The target was pilin from Fibrobacter: MGPLRNFELKQHKFTTSYVKLQDAYVSESNMIGGWKKIGYVMNTTTNFTYAGDTEDGTVAVTVGKTDAWNATSNVALNDCAIGTKWQLDVAGATNGNSVTYTATTPNCGEALTPTFSKIGK

The starting binder was a nanobody, numbered sequentially along its chain: QVQLQESGGGLVQAGGSLRLSCAASGRTDSINVMGWFRQAPGKEREFVATILWSDGSTYYTDSVKGRFTISRDNAKNTVYLQMNSLKPDDTAVYYCAALVIITESSGRTYADFYWGQGTQVTVSS

Computed backbone of the complex, before any changes:
Amino acid sequence: MGPLRNFELKQHKFTTSYVKLQDAYVSESNMIGGWKKIGYVMNTTTNFTYAGDTEDGTVAVTVGKTDAWNATSNVALNDCAIGTKWQLDVAGATNGNSVTYTATTPNCGEALTPTFSKIGK
Amino acid sequence: QVQLQESGGGLVQAGGSLRLSCAASGRTDSINVMGWFRQAPGKEREFVATILWSDGSTYYTDSVKGRFTISRDNAKNTVYLQMNSLKPDDTAVYYCAALVIITESSGRTYADFYWGQGTQVTVSS
């Protein structure tokens, strides 16, 4: 599983970069920003389509953003079909001036990347 | 929206050949992957072959490698599945599929499949 383990490490790194930039933007602005607003860049690759809240809009932290970052496989991965998904949601924290992240694998992806659900925890 | 129109299915004897076509129309600039899935009676829909729009890379399920070839015509937004050396086990409804980027009014984007209506392929012994 060398290639798949390398994939898991890369996906975790990419979402961690998003979280760092979004946390910084929230700290400076008290808003949630789209990718362009927070300075996050991630391009679709041969193996994965990356998408989410890609533009430069902002919302209050109390509003949140569902599916602010996502990945979808363009290829089959082990027993998981093309279209395997990873999703990250952003919501206001209970203190009202920071955000928390919920990482989900809506279909097959939990078996591929069991550490993804730990993002932002 | 993306619309997918399949053609080329039919009845063929074992060892024969068929060529399936799938034309995409609508917002085709959002297509990342096109390909074919199939569903035999009583079975789940299974992956057959895909072609990546960005670089033309192809992927096949093991049972069709060496017999089926997926190709594309970028000018027509069309993919083809050339099916050679057909076996009765290839009998199924073949579905064209496209993995596309969807943009909601909220600005949320994600990838998901659009599906054709399916075309029957029947391989008799």
């Amino acid at each position: 599983m060398g290639p798949l383990r390398n994939f898991e490490l890369k996906q975790h790194k990419f979402t961690t970069s998003y979280v760092k930039l979004q946390d910084a933007y929230v700290s400076e602005s008290n808003m949630i920003g789209g990718w362009k607003k927070i300075g996050y860049v991630m391009n679709t690759t041969t193996n994965f389509t990356y998408a989410g809240d890609t533009e430069d809009g902002t919302v209050a932290v109390t509003v949140g953003k569902t599916d602010a970052w996502n990945a979808t496989s363009n290829v089959a991965l082990n027993d998981c079909a093309i279209g395997t998904k990873w999703q990250l949601d952003v919501a206001g924290a209970t203190n009202g001036n920071s955000v928390t992240y919920t990482a989900t694998t809506p279909n097959c992806g939990e078996a591929l990347t069991p550490t993804f659900s730990k993002i932002g925890k | 929206q993306v619309q997918l129109q399949e053609s080329g299915g039919g009845l063929v004897q074992a060892g024969g050949s068929l060529r399936l076509s799938c034309a995409a129309s609508g917002r085709t600039d959002s297509i990342n992957v096109m390909g074919w899935f199939r569903q035999a009676p009583g079975k789940e829909r299974e992956f057959v072959a895909t072609i990546l729009w960005s670089d033309g890379s192809t992927y096949y399920t093991d049972s069709v490698k060496g017999r089926f070839t997926i190709s594309r015509d970028n000018a027509k937004n069309t993919v083809y599945l050339q099916m050679n050396s057909l076996k009765p086990d290839d009998t199924a409804v073949y579905y064209c599929a496209a993995l596309v980027i969807i943009t909601e009014s909220s600005g949320r984007t994600y990838a998901d499949f659009y599906w054709g209506q399916g075309t029957q392929v029947t391989v008799s012994s």

All structures and effects on binding described here were computed predictions, not measurements.

## Variant 1: positions 52, 59, 107 and 108

Changing the binder's leucine 52 to serine, tyrosine 59 to arginine, glycine 107 to serine and arginine 108 to tyrosine yielded a far looser predicted binder than the starting design, the initial reference. In the binder's CDR2 loop, Leu52 had rested against target Thr46 and Tyr59 against target Val75, while Arg108 in CDR3 had formed a salt bridge with target Asp67. The variant could not be placed reliably, and no single replacement could be blamed.

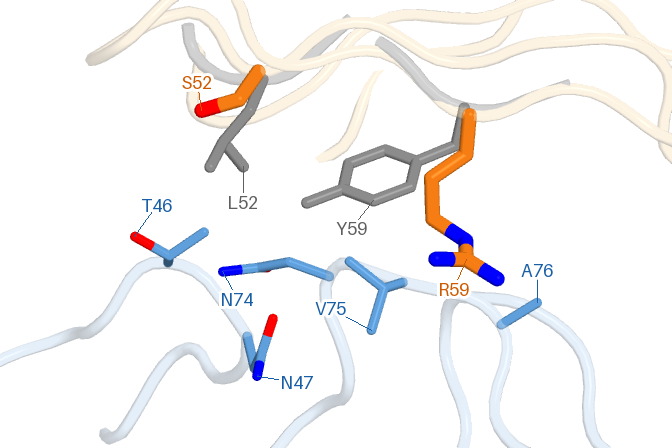
Tyrosine 59 to arginine and leucine 52 to serine, overlaid on the reference pose, with old side chains gray, new ones orange and target residues, including Thr46 and Val75, blue. Each close-up shows one of several predicted models, with close polar atoms joined by dashes; only those that persist from model to model count as bonds in the text.

## Variant 2: position 52

After the replacement of leucine 52 with glutamine, the binder showed a large loss in predicted affinity and had no dependable pose. Glutamine put a polar amide where a hydrocarbon had met target Thr46, suggesting that this spot preferred nonpolar contact.

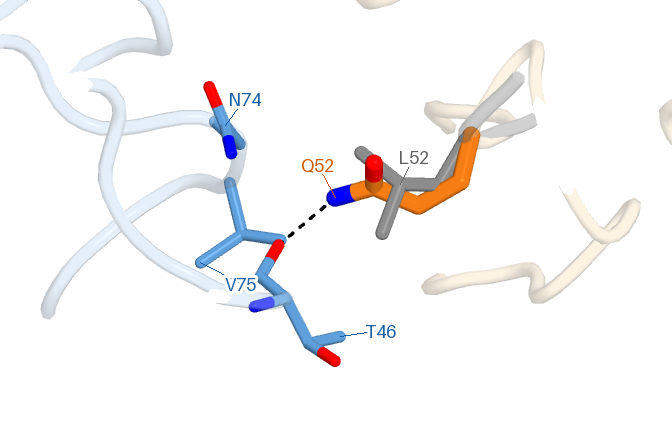
Leucine 52 to glutamine, beside target Thr46, Asn74 and Val75.

## Variant 3: positions 101 and 113

Introducing isoleucine 101 to leucine and phenylalanine 113 to methionine into CDR3 raised the predicted affinity. Ile101 had leaned on target Thr49, whereas Leu101 only grazed Thr49 and Ala51. Phe113 had covered target Ile82 and Gly83, and Met113 retained Ile82. Both positions stayed hydrophobic, but the lighter contacts did not explain the gain. This variant became the reference.

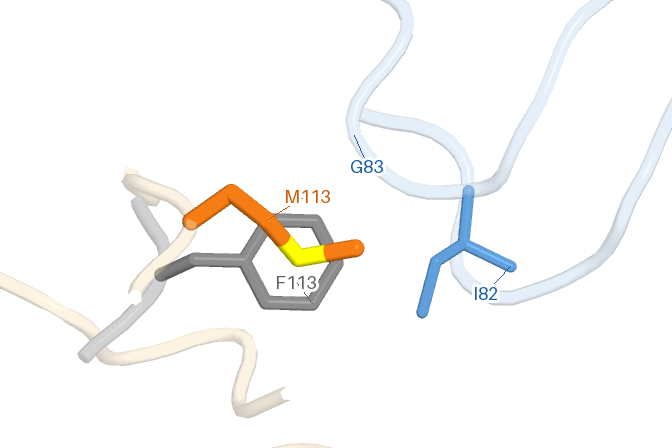
Phenylalanine 113 to methionine, beside target Ile82 and Gly83.

## Variant 4: positions 99 and 108 to 110

With leucine 99 changed to phenylalanine, arginine 108 to serine, threonine 109 to glutamine and tyrosine 110 to leucine, the binder was predicted to bind less tightly. The pose moved, and Phe99 reached target Ile82 but lost leucine's contact with Thr72. Ser108 traded the salt bridge for hydrogen bonds to the backbone of target Thr66 and Asp67, and Gln109 added one to target Thr54. The new bonds apparently did not make up for what was disturbed.

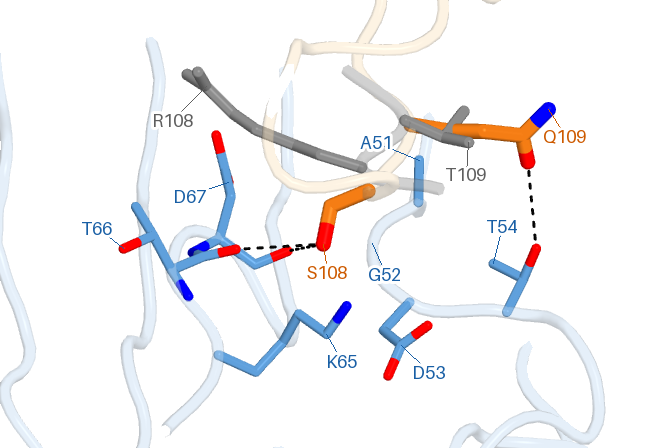
Arginine 108 to serine and threonine 109 to glutamine, near target Gly52, Thr54, Thr66 and Asp67.

## Variant 5: positions 50 and 110

In the variant taking threonine 50 to aspartate and tyrosine 110 to glutamate, the modelled interaction was greatly weakened, with no convincing pose. Thr50 had sat against target Ile82, and Tyr110 had brushed target Asp67 and Lys85, among others. A negative charge beside hydrophobic Ile82 or acidic Asp67 could have been costly.

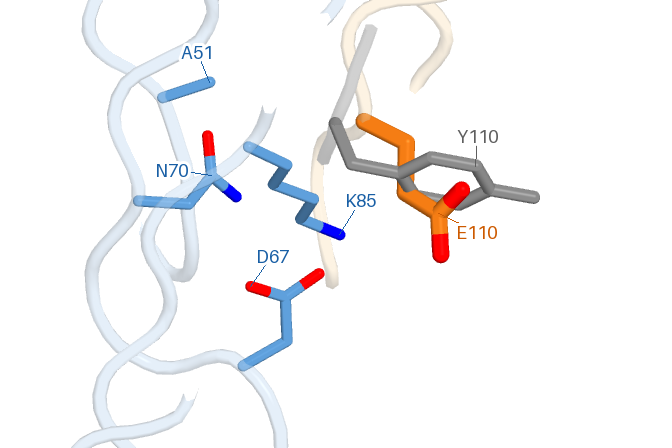
Tyrosine 110 to glutamate, among target Ala51, Asp67, Asn70 and Lys85.

## Variant 6: positions 54, 55, 100 and 109

Following the changes of serine 54 to isoleucine, aspartate 55 to glutamate, valine 100 to alanine and threonine 109 to serine, the complex showed improved predicted binding. Ser109 lost threonine's packing against target Ala51, kept the main-chain hydrogen bonds to target Gly52 and Asn70, and added a bond from its hydroxyl to the Gly52 backbone. Binder Glu55 just reached target Thr46, while positions 54 and 100 made no consistent contact. Serine's bond may have helped, though its effect was not isolated. All four replacements entered the reference.

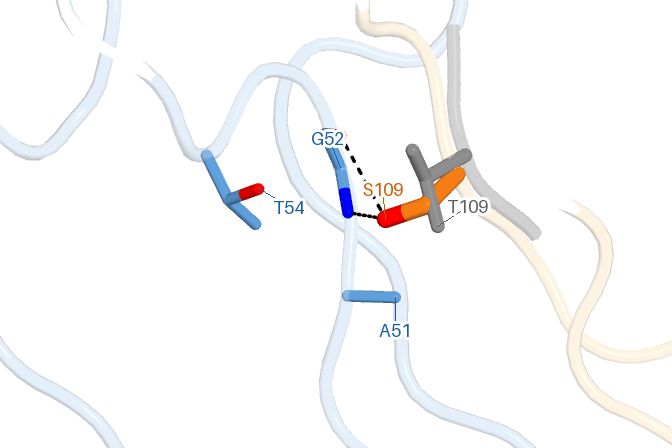
Threonine 109 to serine, beside target Ala51, Gly52 and Thr54.

## Variant 7: positions 99 and 110

Changing leucine 99 to tyrosine and tyrosine 110 to asparagine yielded a much looser predicted binder whose placement was uncertain. Leu99 had fitted against target Thr72 and Gly83, where a larger ring carrying a hydroxyl may not have fitted. Losing the light contacts of Tyr110 could also have mattered.

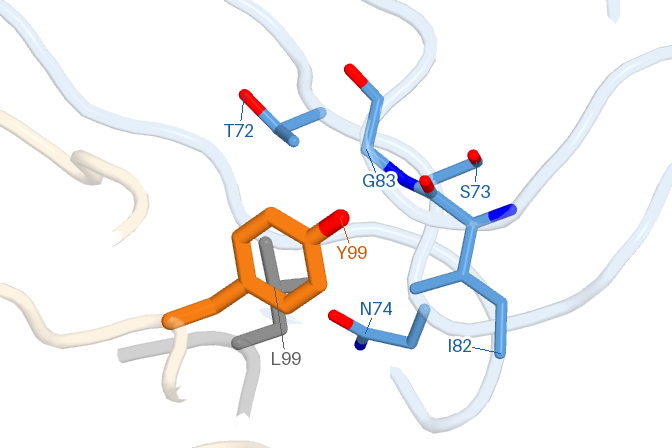
Leucine 99 to tyrosine, near target Thr72, Asn74, Ile82 and Gly83.

## Variant 8: positions 50 and 109

After threonine 50 was changed to asparagine and serine 109 to histidine, the binder lost computed affinity relative to the reference. Asn50 stayed against target Ile82 and gained a hydrogen bond to the backbone of target Asn74. His109 preserved the main-chain bonds but lacked serine's side-chain bond to target Gly52, a plausible source of the loss.

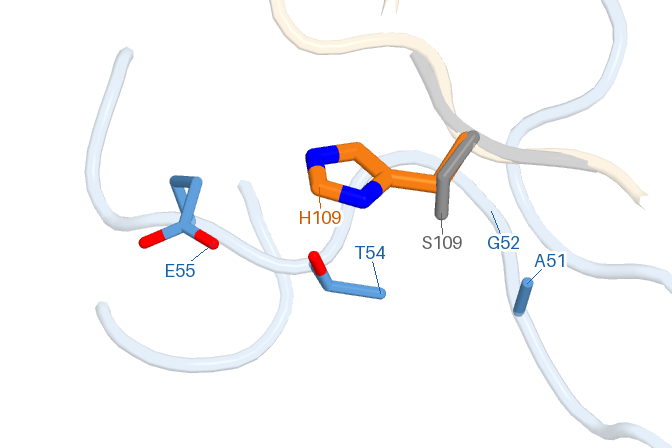
Serine 109 to histidine, beside target Ala51, Gly52 and Thr54.

## Variant 9: positions 107 and 108

Introducing glycine 107 to leucine and arginine 108 to glutamate sharply lowered the predicted affinity and left no reliable pose. Glu108 would have faced target Asp67 with a like charge, probably turning attraction into repulsion. Leu107 also added bulk where a flexible glycine had skimmed target Gly52, Asp53 and Thr54.

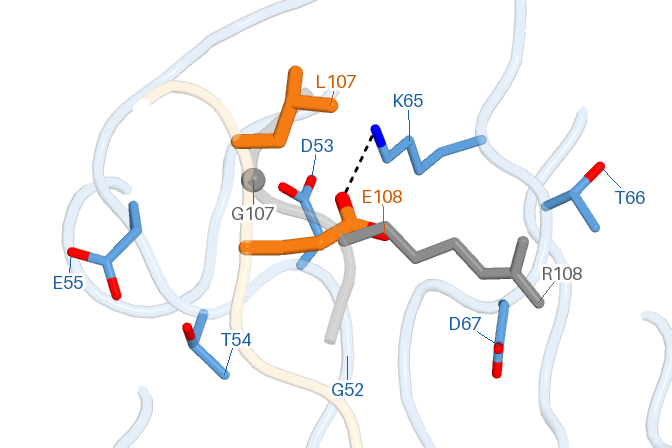
Arginine 108 to glutamate and glycine 107 to leucine, near target Gly52, Asp53, Thr54 and Asp67.

## Variant 10: positions 33, 108, 109 and 111

With valine 33 changed to glutamine, arginine 108 to threonine, serine 109 to arginine and alanine 111 to serine, the binder was expected to bind far less tightly. No clear pose emerged. The replacements removed the side chains that had bonded to target Asp67 and Gly52. They also added polarity where Val33 had met target Asn74 and Ile82, and Ala111 target Thr49 and Thr72. Any of these could have contributed.

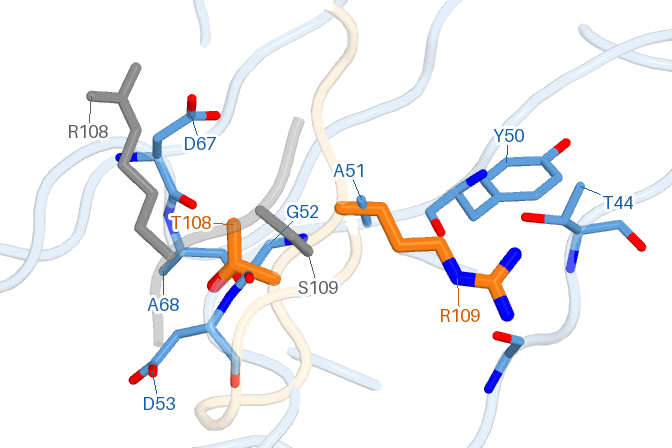
Serine 109 to arginine and arginine 108 to threonine, overlaid on the reference pose near target Ala51, Gly52 and Asp67.

## Variant 11: positions 50, 55, 59 and 109

In the variant taking threonine 50 to leucine, glutamate 55 to glutamine, tyrosine 59 to tryptophan and serine 109 to histidine, the predicted interaction was weakened. Gln55 hydrogen-bonded to target Thr46, and Trp59 spanned target Thr46 and Val75. However, binder positions 33 and 50 lost their hold on target Ile82, and His109 again lacked the side-chain bond to target Gly52. Those losses may have outweighed the additions.

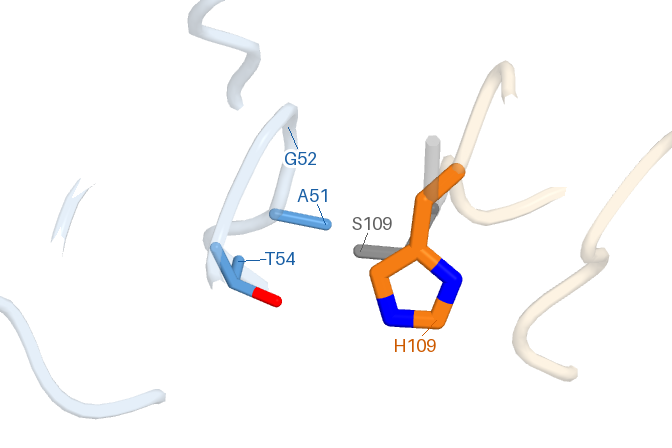
Serine 109 to histidine, with target Ala51, Gly52 and Thr54.

## Variant 12: position 99

Following the change of leucine 99 to threonine, the complex showed severely impaired predicted binding and no settled pose. Shorter and more polar, threonine probably could not fill leucine's space against target Thr72 and Gly83. Here the loss could be assigned to position 99 alone.

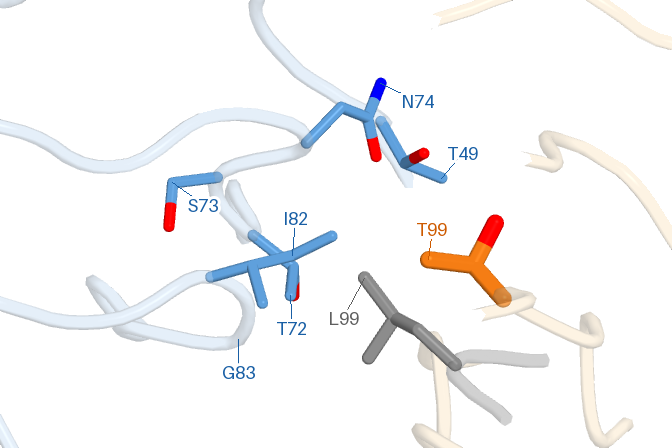
Leucine 99 to threonine, near target Thr72, Asn74, Ile82 and Gly83.

## Variant 13: positions 59, 101, 110 and 111

Changing tyrosine 59 to methionine, leucine 101 to tyrosine, tyrosine 110 to methionine and alanine 111 to valine yielded a far looser predicted binder that could not be positioned with confidence. Ala111 had nestled against target Thr49 and Thr72, with Leu101 also near Thr49, so enlarging both may have crowded that surface. The removal of the Tyr59 ring from target Val75 was another candidate.

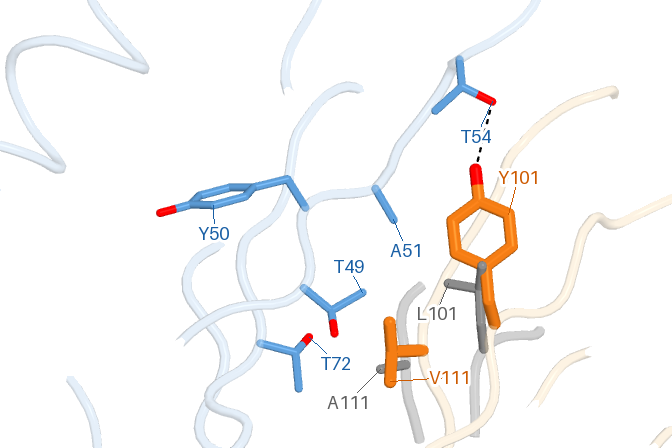
Alanine 111 to valine and leucine 101 to tyrosine, near target Thr49, Ala51 and Thr72.

## Variant 14: positions 52, 99, 106 and 107

After leucine 52 was changed to isoleucine, leucine 99 to isoleucine, serine 106 to tyrosine and glycine 107 to methionine, computed affinity fell steeply and the pose became uncertain. Leu52 had lain against target Asn74, and Leu99 against target Thr72 and Gly83. Isoleucine branches closer to the backbone, so shape may have mattered alongside hydrophobicity. Alternatively, bulk at 106 and 107 may have disturbed the binder's loop near target Lys65 and Gly52.

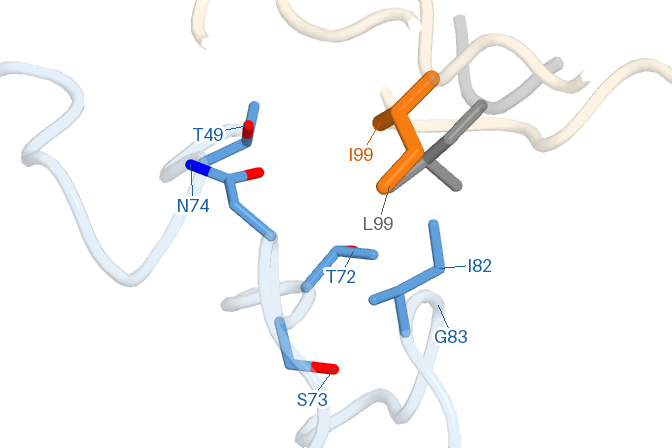
Leucine 99 to isoleucine, near target Thr72, Asn74, Ile82 and Gly83.

## Variant 15: positions 59 and 99

Introducing tyrosine 59 to valine and leucine 99 to arginine greatly lowered the modelled affinity. Arg99 hydrogen-bonded to target Thr72, Asn74 and the Ser73 backbone, but the binder sat differently. Position 59 moved from target Val75 to Thr46, Val33 left target Ile82, and Ser109 lost its bond to target Asn70. Accommodating the long, charged arginine may have cost the fit elsewhere.

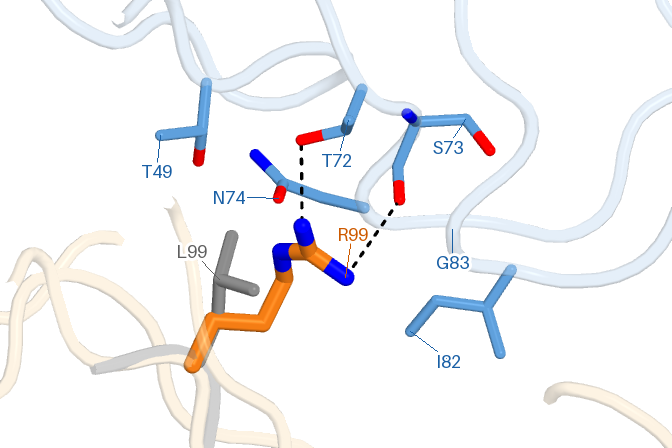
Leucine 99 to arginine, with the old binder overlaid on the new pose, near target Thr72, Ser73 and Asn74.

## Variant 16: position 32

With asparagine 32 changed to arginine in CDR1, the binder was predicted to bind more tightly. Asn32 had hydrogen-bonded to target Thr49, whereas Arg32 made only glancing contact with target Thr49 and Asn74. The gain belonged to this replacement, though the contacts did not account for it. The variant became the reference.

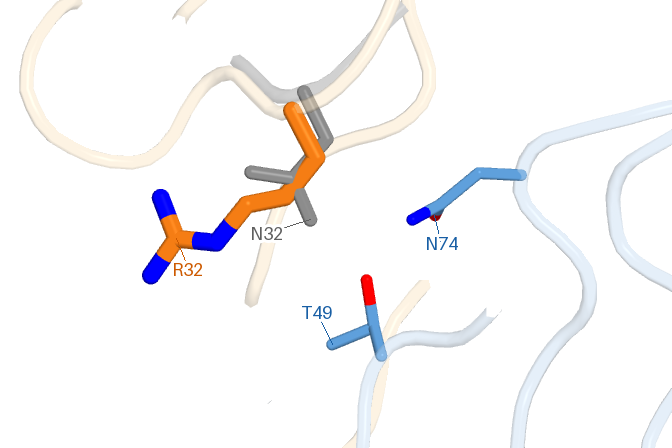
Asparagine 32 to arginine, beside target Thr49 and Asn74.

## Variant 17: positions 55 and 101

In the variant taking glutamate 55 to arginine and leucine 101 to glutamate, the computed interaction was weakened. Arg55 gained a hydrogen bond to target Thr46, while Glu101, like leucine, only brushed target Thr49 and Ala51. A carboxylate there, lacking a charged partner, may have been unfavorable, but the contacts gave no clear answer.

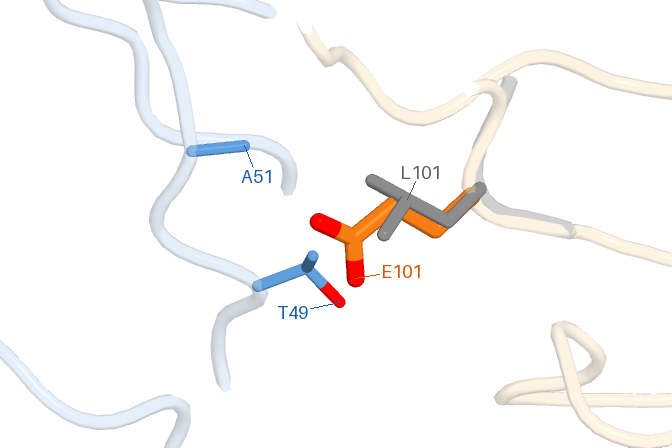
Leucine 101 to glutamate, beside target Thr49 and Ala51.

## The resulting design

Variant 16 was the best overall: QVQLQESGGGLVQAGGSLRLSCAASGRTDSIRVMGWFRQAPGKEREFVATILWIEGSTYYTDSVKGRFTISRDNAKNTVYLQMNSLKPDDTAVYYCAALALITESSGRSYADMYWGQGTQVTVSS

It carried Arg32, Ile54, Glu55, Ala100, Leu101, Ser109 and Met113 as replacements. Its predicted binding was far better than the starting design's, with moderate confidence in the modelled interface.

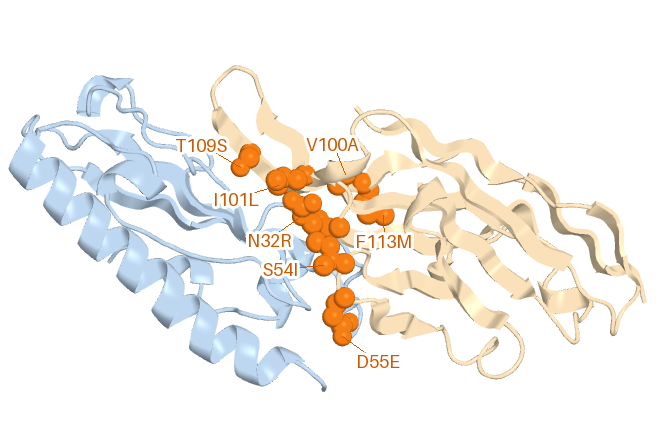
The final complex, with the target pale blue, the binder pale orange and side chains that differ from the start as orange spheres.

## What this target wants

The predictions favored well-fitted, largely nonpolar side chains: binder Leu99 against target Thr72 and Asn74, Leu52 against Thr46 and Asn74, Val33 against Asn74, Tyr59 against Val75, a small Ala111 against Thr49 and Thr72, and Met113 against Ile82. The evidence was strongest for the two leucines, where a single polar replacement caused a large predicted loss.

They also favored a polar anchor in CDR3, with a positive Arg108 paired with target Asp67 and a small Ser109 bonded to target Gly52 and Asn70. Arginine was preferred to asparagine at binder position 32, for unclear reasons.

The predictions disfavored every variant that replaced binder Leu52, Leu99 or Arg108. Bulk at 107 or 109 and acids at 50, 101 or 110 also fared poorly, although these, like the Arg108 replacements, came only in combinations. New hydrogen bonds seldom brought a predicted gain when existing packing or bonds were lost.